# A helical minibinder against a LytR/AlgR family response regulator

The binder covers a largely hydrophobic surface of helices, strands and loops on its target, a LytR/AlgR family response regulator transcription factor from Bacteroidota.

Target sequence: MKTLIIEDEIRAVNQLQLLLKDCDFTFELLEIIDTVEDAVVWFQQNETPDLVFMDIQLADGLSFEIFQKTTVVAPIIFTTAFDQYAIQAFKVNSVDYLLKPIQKDDLNTALDKFIQSNRSFPLDQVTLPISHFTKLFYLTPIILI

Starting binder, 63 residues: SKKEIIMRAFGNQAAALILFFLMQIRELKKEGLISEEEEKEARKNFKKGIEKMRELYLEEANQ

Structure prediction before any mutation:
Amino acid sequence: MKTLIIEDEIRAVNQLQLLLKDCDFTFELLEIIDTVEDAVVWFQQNETPDLVFMDIQLADGLSFEIFQKTTVVAPIIFTTAFDQYAIQAFKVNSVDYLLKPIQKDDLNTALDKFIQSNRSFPLDQVTLPISHFTKLFYLTPIILI
Amino acid sequence: SKKEIIMRAFGNQAAALILFFLMQIRELKKEGLISEEEEKEARKNFKKGIEKMRELYLEEANQ
């Protein structure tokens, strides 16, 4: 399973790597990326990975800025400090989350859900024209306080 | 399918915006810069924005 980690906190990276080595699944770690800029370049130069772990805060910005600059259709498990109840209010059920610090049982549950979903959604269908998503993205309002 | 790919792109982008929004709310509350009423209104308005974005992606997915 080809896996990308997008995280700038070294302790979080080390913990996730240790937990992934202890899983029943075999992971091929493609890269560990700690900046928006490097993530954008990576997605533009590489085939879509099977799975991405992503945090919201990176060394040079916010992870949502990645989606402003390149199309990402890979399955993402977000790592977050916010529990599931805070996120559920927004009714976005197509994405999975892990509460930091990442616990083994939570990771195994998320990976089991990913494996079931991945059987029904082939990743080789994931290339879209960048101009298509760029148009939709620039027209979509970003709501900040 | 095209529809599934487009709606995954929506999910990825919406999730990142939600996490950023929650981080901003937490910082404002920590600094005492937002009232309970202001937080409720901000959450309501942000939820409307996410739903509008979903509608735009659904329109594209159904073409």

All structures and outcomes here are computed rather than measured, with each effect resting on a model's assessment of the predicted interface. Each round makes substitutions in the best design so far, and "position" always refers to the binder.

## Helix 1 and the target's hydrophobic face

Round 1 changes F to L at position 20 and K to S at position 47. F20 rests against target L62, F64 and L144, while K47 meets target F90 near the like-charged K91. With these substitutions, the binder is predicted to bind worse, and the starting design stays. The variant cannot be placed reliably. Losing an aromatic ring may cost more than relieving charge repulsion gains.

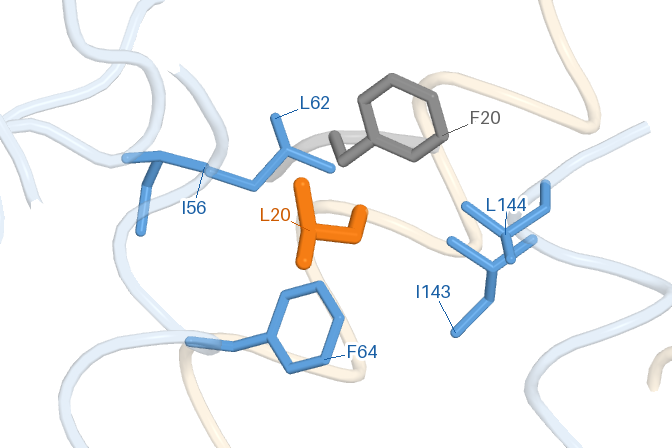
F to L at position 20, with the old side chain gray, the new one orange, and target residues including L62, F64 and L144 blue. Only one of the repeated predictions is pictured each time, with dashes for its possible hydrogen bonds; the discussion ignores those that don't recur across predictions.

Round 2 changes I to V at position 5 and A to G at position 15. I5 touches target V73, F121, V126 and L128, and A15 sits against target F78, V95 and Y97. The variant gains predicted affinity, and both substitutions carry forward. V5 gives up target L128, and G15 only grazes alanine's partners. Lighter contact does not explain the gain, though removing a methyl group might let the helix settle closer.

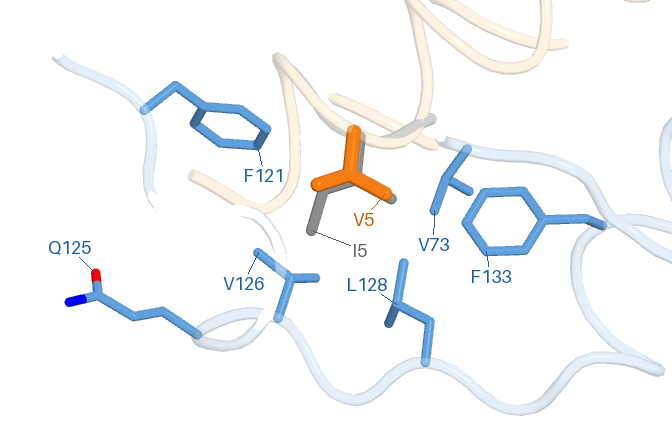
I to V at position 5, beside target V73, F121, V126 and L128.

Round 3 changes L to P at position 19 and A to M at position 42. L19 nestles among target I56, F78, T80, I87 and Y97, whereas A42 has no consistent partner. Predicted binding deteriorates sharply, and the pair is dropped. No dependable complex emerges. Proline lacks the backbone hydrogen that a helix needs, so it probably distorts helix 1 while vacating the pocket.

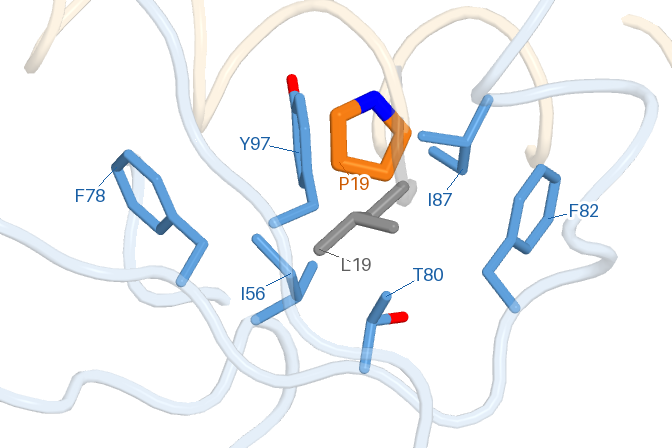
L to P at position 19, among target I56, F78, T80, I87 and Y97.

Round 4 changes F to V at position 10 and Q to A at position 13. F10 contacts target V92, and Q13 contacts target F67. The binder is expected to bind far worse, so neither is kept. Its placement becomes uncertain. Both side chains shrink, which may remove support for this stretch of helix.

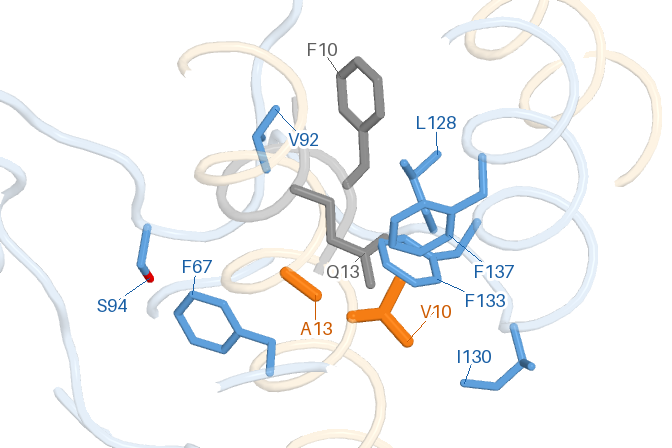
F to V at position 10 and Q to A at position 13, with target F67 and V92.

Round 5 changes L to F at position 22 and F to L at position 46. L22 lies against target F82 and A86, and F46 against target F90. The variant loses much of its predicted affinity and is set aside. The model finds no convincing arrangement. Composition is unchanged, which suggests that the location of each hydrophobic shape matters.

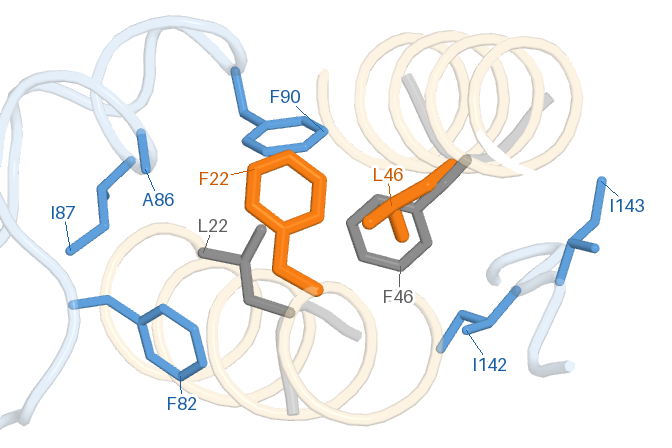
L to F at position 22 and F to L at position 46, overlaid on the earlier pose near target F82, A86 and F90.

## The target's loops

Round 6 changes N to Q at position 12 and E to L at position 51. N12 touches target F67 and I76 and hydrogen-bonds to the backbone of target V72 and A74. E51 skims target F90. Modelled binding deteriorates greatly, and the pair is discarded. No pose is trustworthy, but glutamine's extra methylene could push the amide out of register with the target backbone.

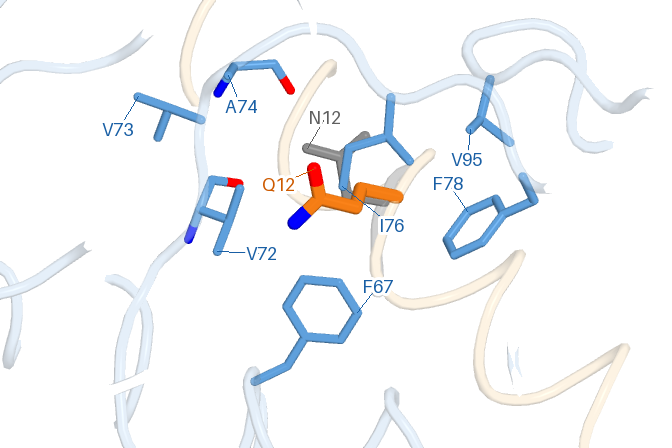
N to Q at position 12, overlaid on the earlier pose beside target F67, V72, A74 and I76.

Round 7 changes A to I at position 9 and I to V at position 18. A9 scarcely reaches target V72 and V73, while I18 contacts target I87, F90 and V92. The binder is predicted to bind better, and both substitutions are kept. I9 now meets target T71, V73 and L128, and V18 retains target I87 and F90. The added hydrophobic coverage may outweigh the contacts lost, which include binder R8 with target V73 and binder F10 with target V92.

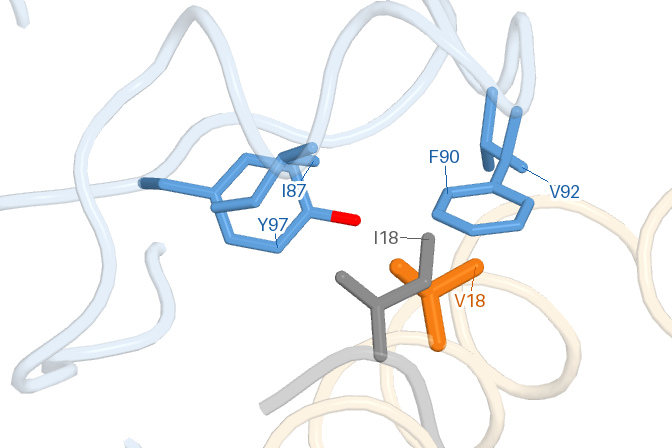
I to V at position 18, with target I87, F90 and V92.

## Helix 2 and the target's C-terminal segment

Round 8 changes Q to E at position 24 and G to L at position 49. Q24 brushes target I142, and G49 brushes target L136. The variant loses predicted affinity and is not retained. E24 has no lasting contact, L49 reaches target T140, and binder R8 regains target V73. These contacts leave the loss unexplained, though the new charge or bulk could be unfavorable.

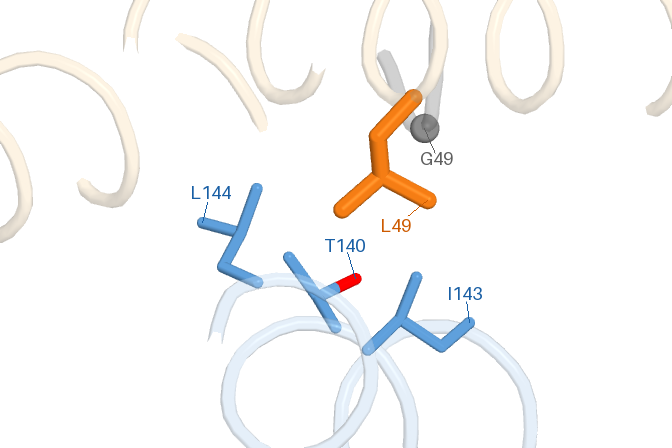
G to L at position 49, near target T140, I143 and L144.

Round 9 changes M to I at position 53 and R to H at position 54. M53 leans on target F133, and R54 hydrogen-bonds to the backbone of target K91. Computed binding deteriorates steeply, so both are dropped. I53 contacts target F137 and T140 instead, and H54 has no stable partner. Histidine is probably too short to replace arginine's hydrogen bond, although the repacking may also contribute.

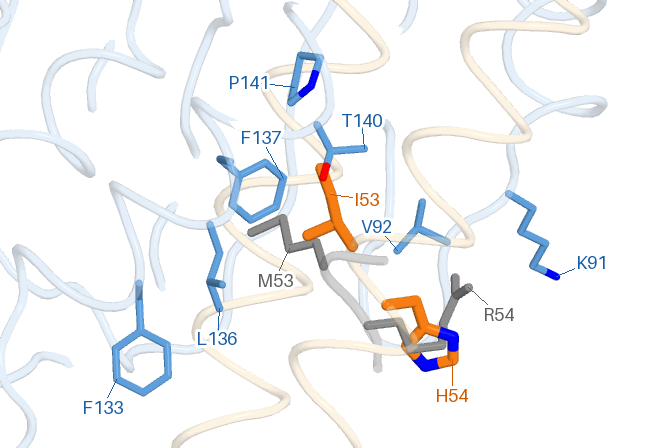
M to I at position 53 and R to H at position 54, with target K91, F133, F137 and T140.

Round 10 changes R to E at position 26 and L to R at position 56. R26 touches target F82, and L56 touches target H132 and L136. The binder is expected to bind better and becomes the best design so far. E26 keeps target F82, while R56 only skims target L136, L139 and T140. Binder I6 and I9 gain target F133, and binder Q13 gains target F137. The benefit may therefore be indirect, with this target helix settling against helix 1.

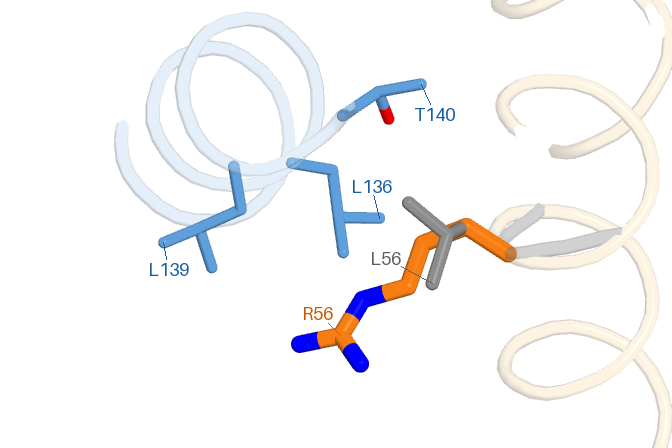
L to R at position 56, with the old binder overlaid on the new pose near target L136, L139 and T140.

## The flanks of helix 1

Round 11 changes V to T at position 18 and G to L at position 49. V18 contacts target I87 and F90, and G49 lightly meets target T140 and P141. The variant suffers a large loss of predicted affinity and is discarded. T18 keeps only target F90, and L49 grazes target T140. Binder A14 loses target V92, and binder R54 loses its hydrogen bond. A hydroxyl probably suits this nonpolar patch poorly, but L49 may share the blame.

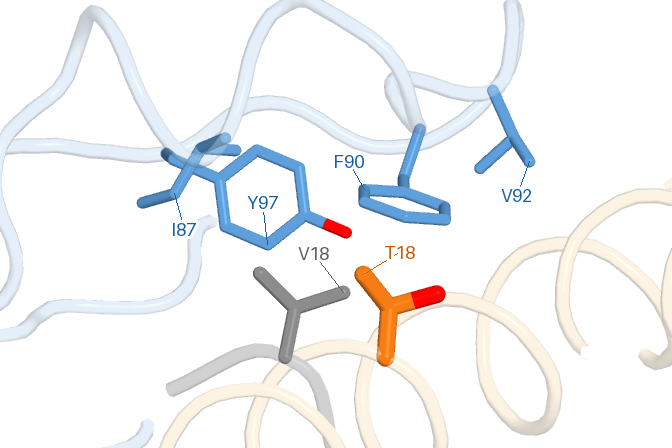
V to T at position 18, with target I87, F90 and V92.

Round 12 changes F to Y at position 10 and E to N at position 26. F10 by now just brushes target S94, and E26 rests on target F82. Predicted binding deteriorates severely, and neither is kept. Y10 grazes target V92 and S94, and N26 still meets target F82. However, the binder shifts and loses the contacts with target F133 and F137 gained in round 10, which may account for the decline.

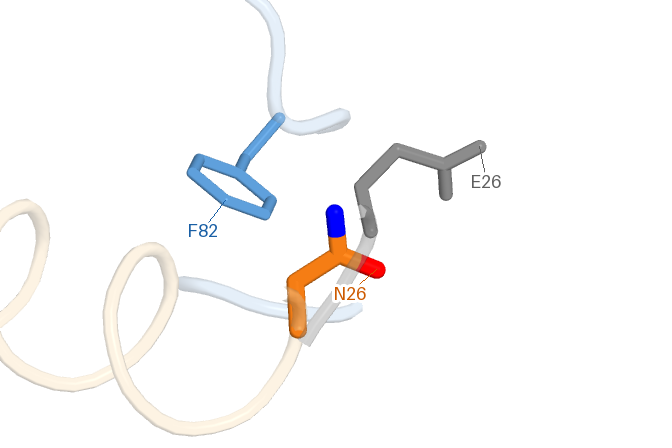
E to N at position 26, beside target F82.

Round 13 changes I to Y at position 9 and I to L at position 50. I9 contacts target T71, V73 and F133, while I50 hardly reaches target F90 and V92. The binder is predicted to bind far worse, and the pair is dropped. Y9 trades target F133 for L128, and L50 engages target F90. The pose moves, separating binder I6 from target L128 and F133, and binder Q13 from target F137. Tyrosine may be too bulky for the arrangement that isoleucine allows.

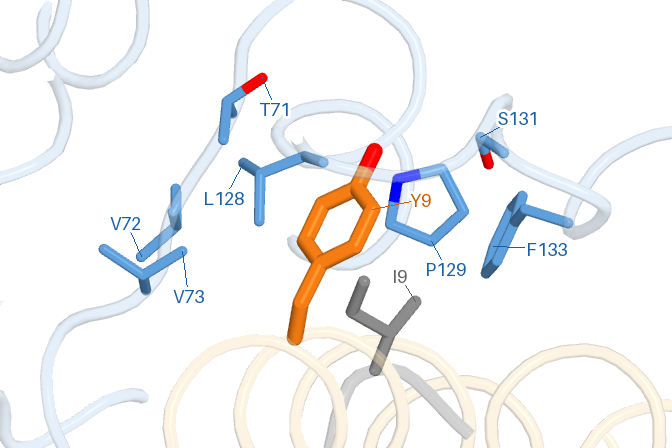
I to Y at position 9, among target T71, V73, L128 and F133.

## The middle of helix 1

Round 14 changes A to P at position 16 and L to Q at position 19. A16 fits against target F64, F67 and F78, next to L19 in its pocket. The variant loses much of its modelled affinity and is rejected. It has no reliable docked position. A kinked helix and a polar amide in a hydrophobic pocket are both plausible causes.

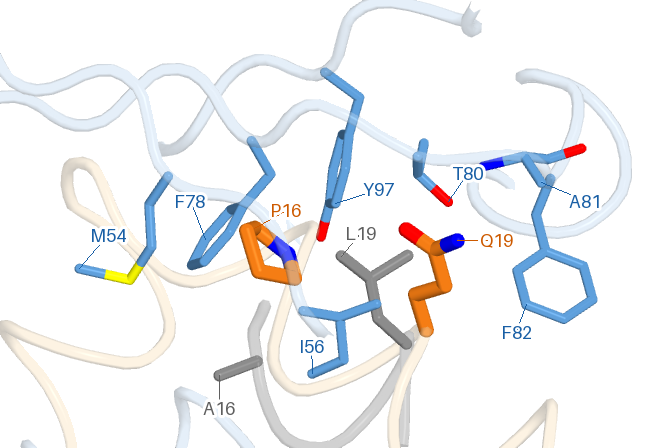
A to P at position 16 and L to Q at position 19, overlaid on the earlier pose near target I56, F78 and Y97.

Round 15 changes E to Y at position 4 and L to E at position 19. E4 now has no regular partner, and L19 contacts target I56, F78, T80, I87 and Y97. Predicted binding deteriorates sharply, so neither stays. Y4 hydrogen-bonds to the backbone of target S117. E19 hydrogen-bonds to target T80 but loses target F78 and I87, and binder I6 and I9 leave target F133. The new bonds probably cannot repay the cost of burying a charge.

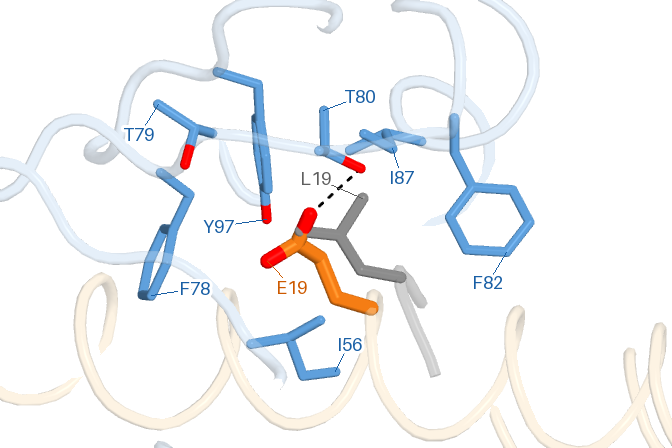
L to E at position 19, among target I56, F78, T80, I87 and Y97.

Round 16 changes A to V at position 16 and Y to V at position 57. A16 faces target F64, F67 and F78, and Y57 lies on target F133 and L136. The binder is expected to bind far worse, and both are discarded. V16 adds target F137, but binder N12 loses target F67, and V57 scarcely reaches tyrosine's partners. Crowding at position 16, the missing ring at position 57, or both may be responsible.

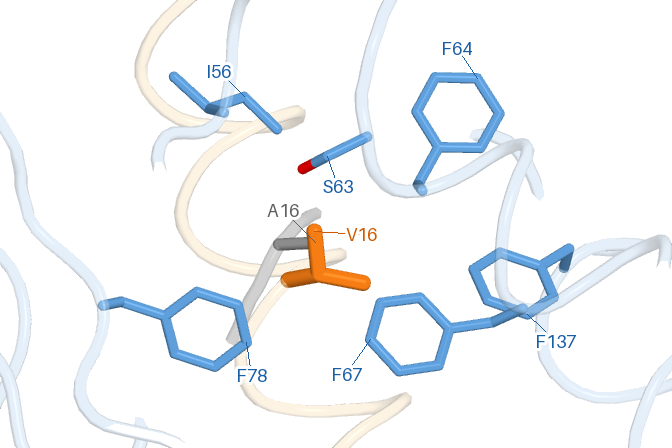
A to V at position 16, against target F64, F67, F78 and F137.

Round 17 changes V to K at position 18 and G to M at position 49. V18 sits against target I87 and F90, and G49 brushes target T140 and P141. The variant loses a great deal of predicted affinity and is not kept. M49 contacts glycine's partners more fully, but K18 only grazes target S94, and binder L19 loses target T80 and Y97. Lysine probably avoids the nonpolar patch and disturbs the neighboring pocket.

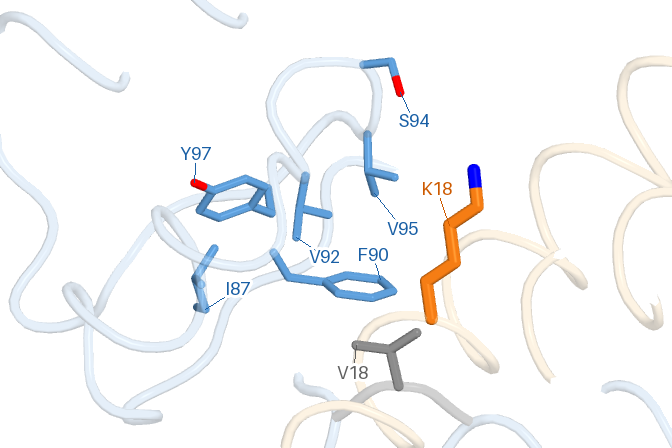
V to K at position 18, near target I87, F90, S94 and Y97.

## The whole interface

The best design overall comes from round 10 and is predicted to bind far better than the start, with a confidently modelled interface. It carries V5, I9, G15, V18, E26 and R56. These arrive in pairs, so their individual contributions remain unresolved.

Final sequence: SKKEVIMRIFGNQAGALVLFFLMQIEELKKEGLISEEEEKEARKNFKKGIEKMRERYLEEANQ

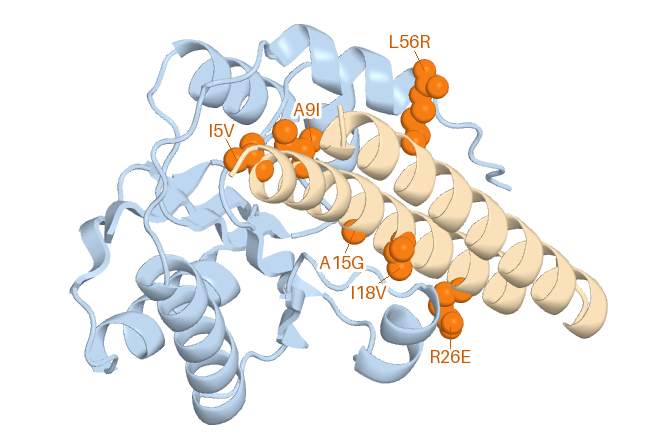
The final complex, with the target pale blue, the binder pale orange, and side chains that differ from the start as orange spheres.

The predictions favor an unbroken helix 1 with a closely fitted hydrophobic face. That means small residues at positions 15 and 16, leucine at 19 for the pocket around target F78 and Y97, phenylalanine at 20, and moderate aliphatic side chains at 9, 18 and 22. On helix 2, they favor aromatic rings at 46 and 57, facing target F90 and F133 respectively. The favored polar residues, binder N12 and R54, have the reach to hydrogen-bond to the target backbone.

The predictions argue against proline in helix 1, polar or charged groups at positions 18 and 19, and changes that pull helix 1 away from target F133 and F137. Added bulk at 16 or 49 also appears only in poorer variants, even when it makes new contacts.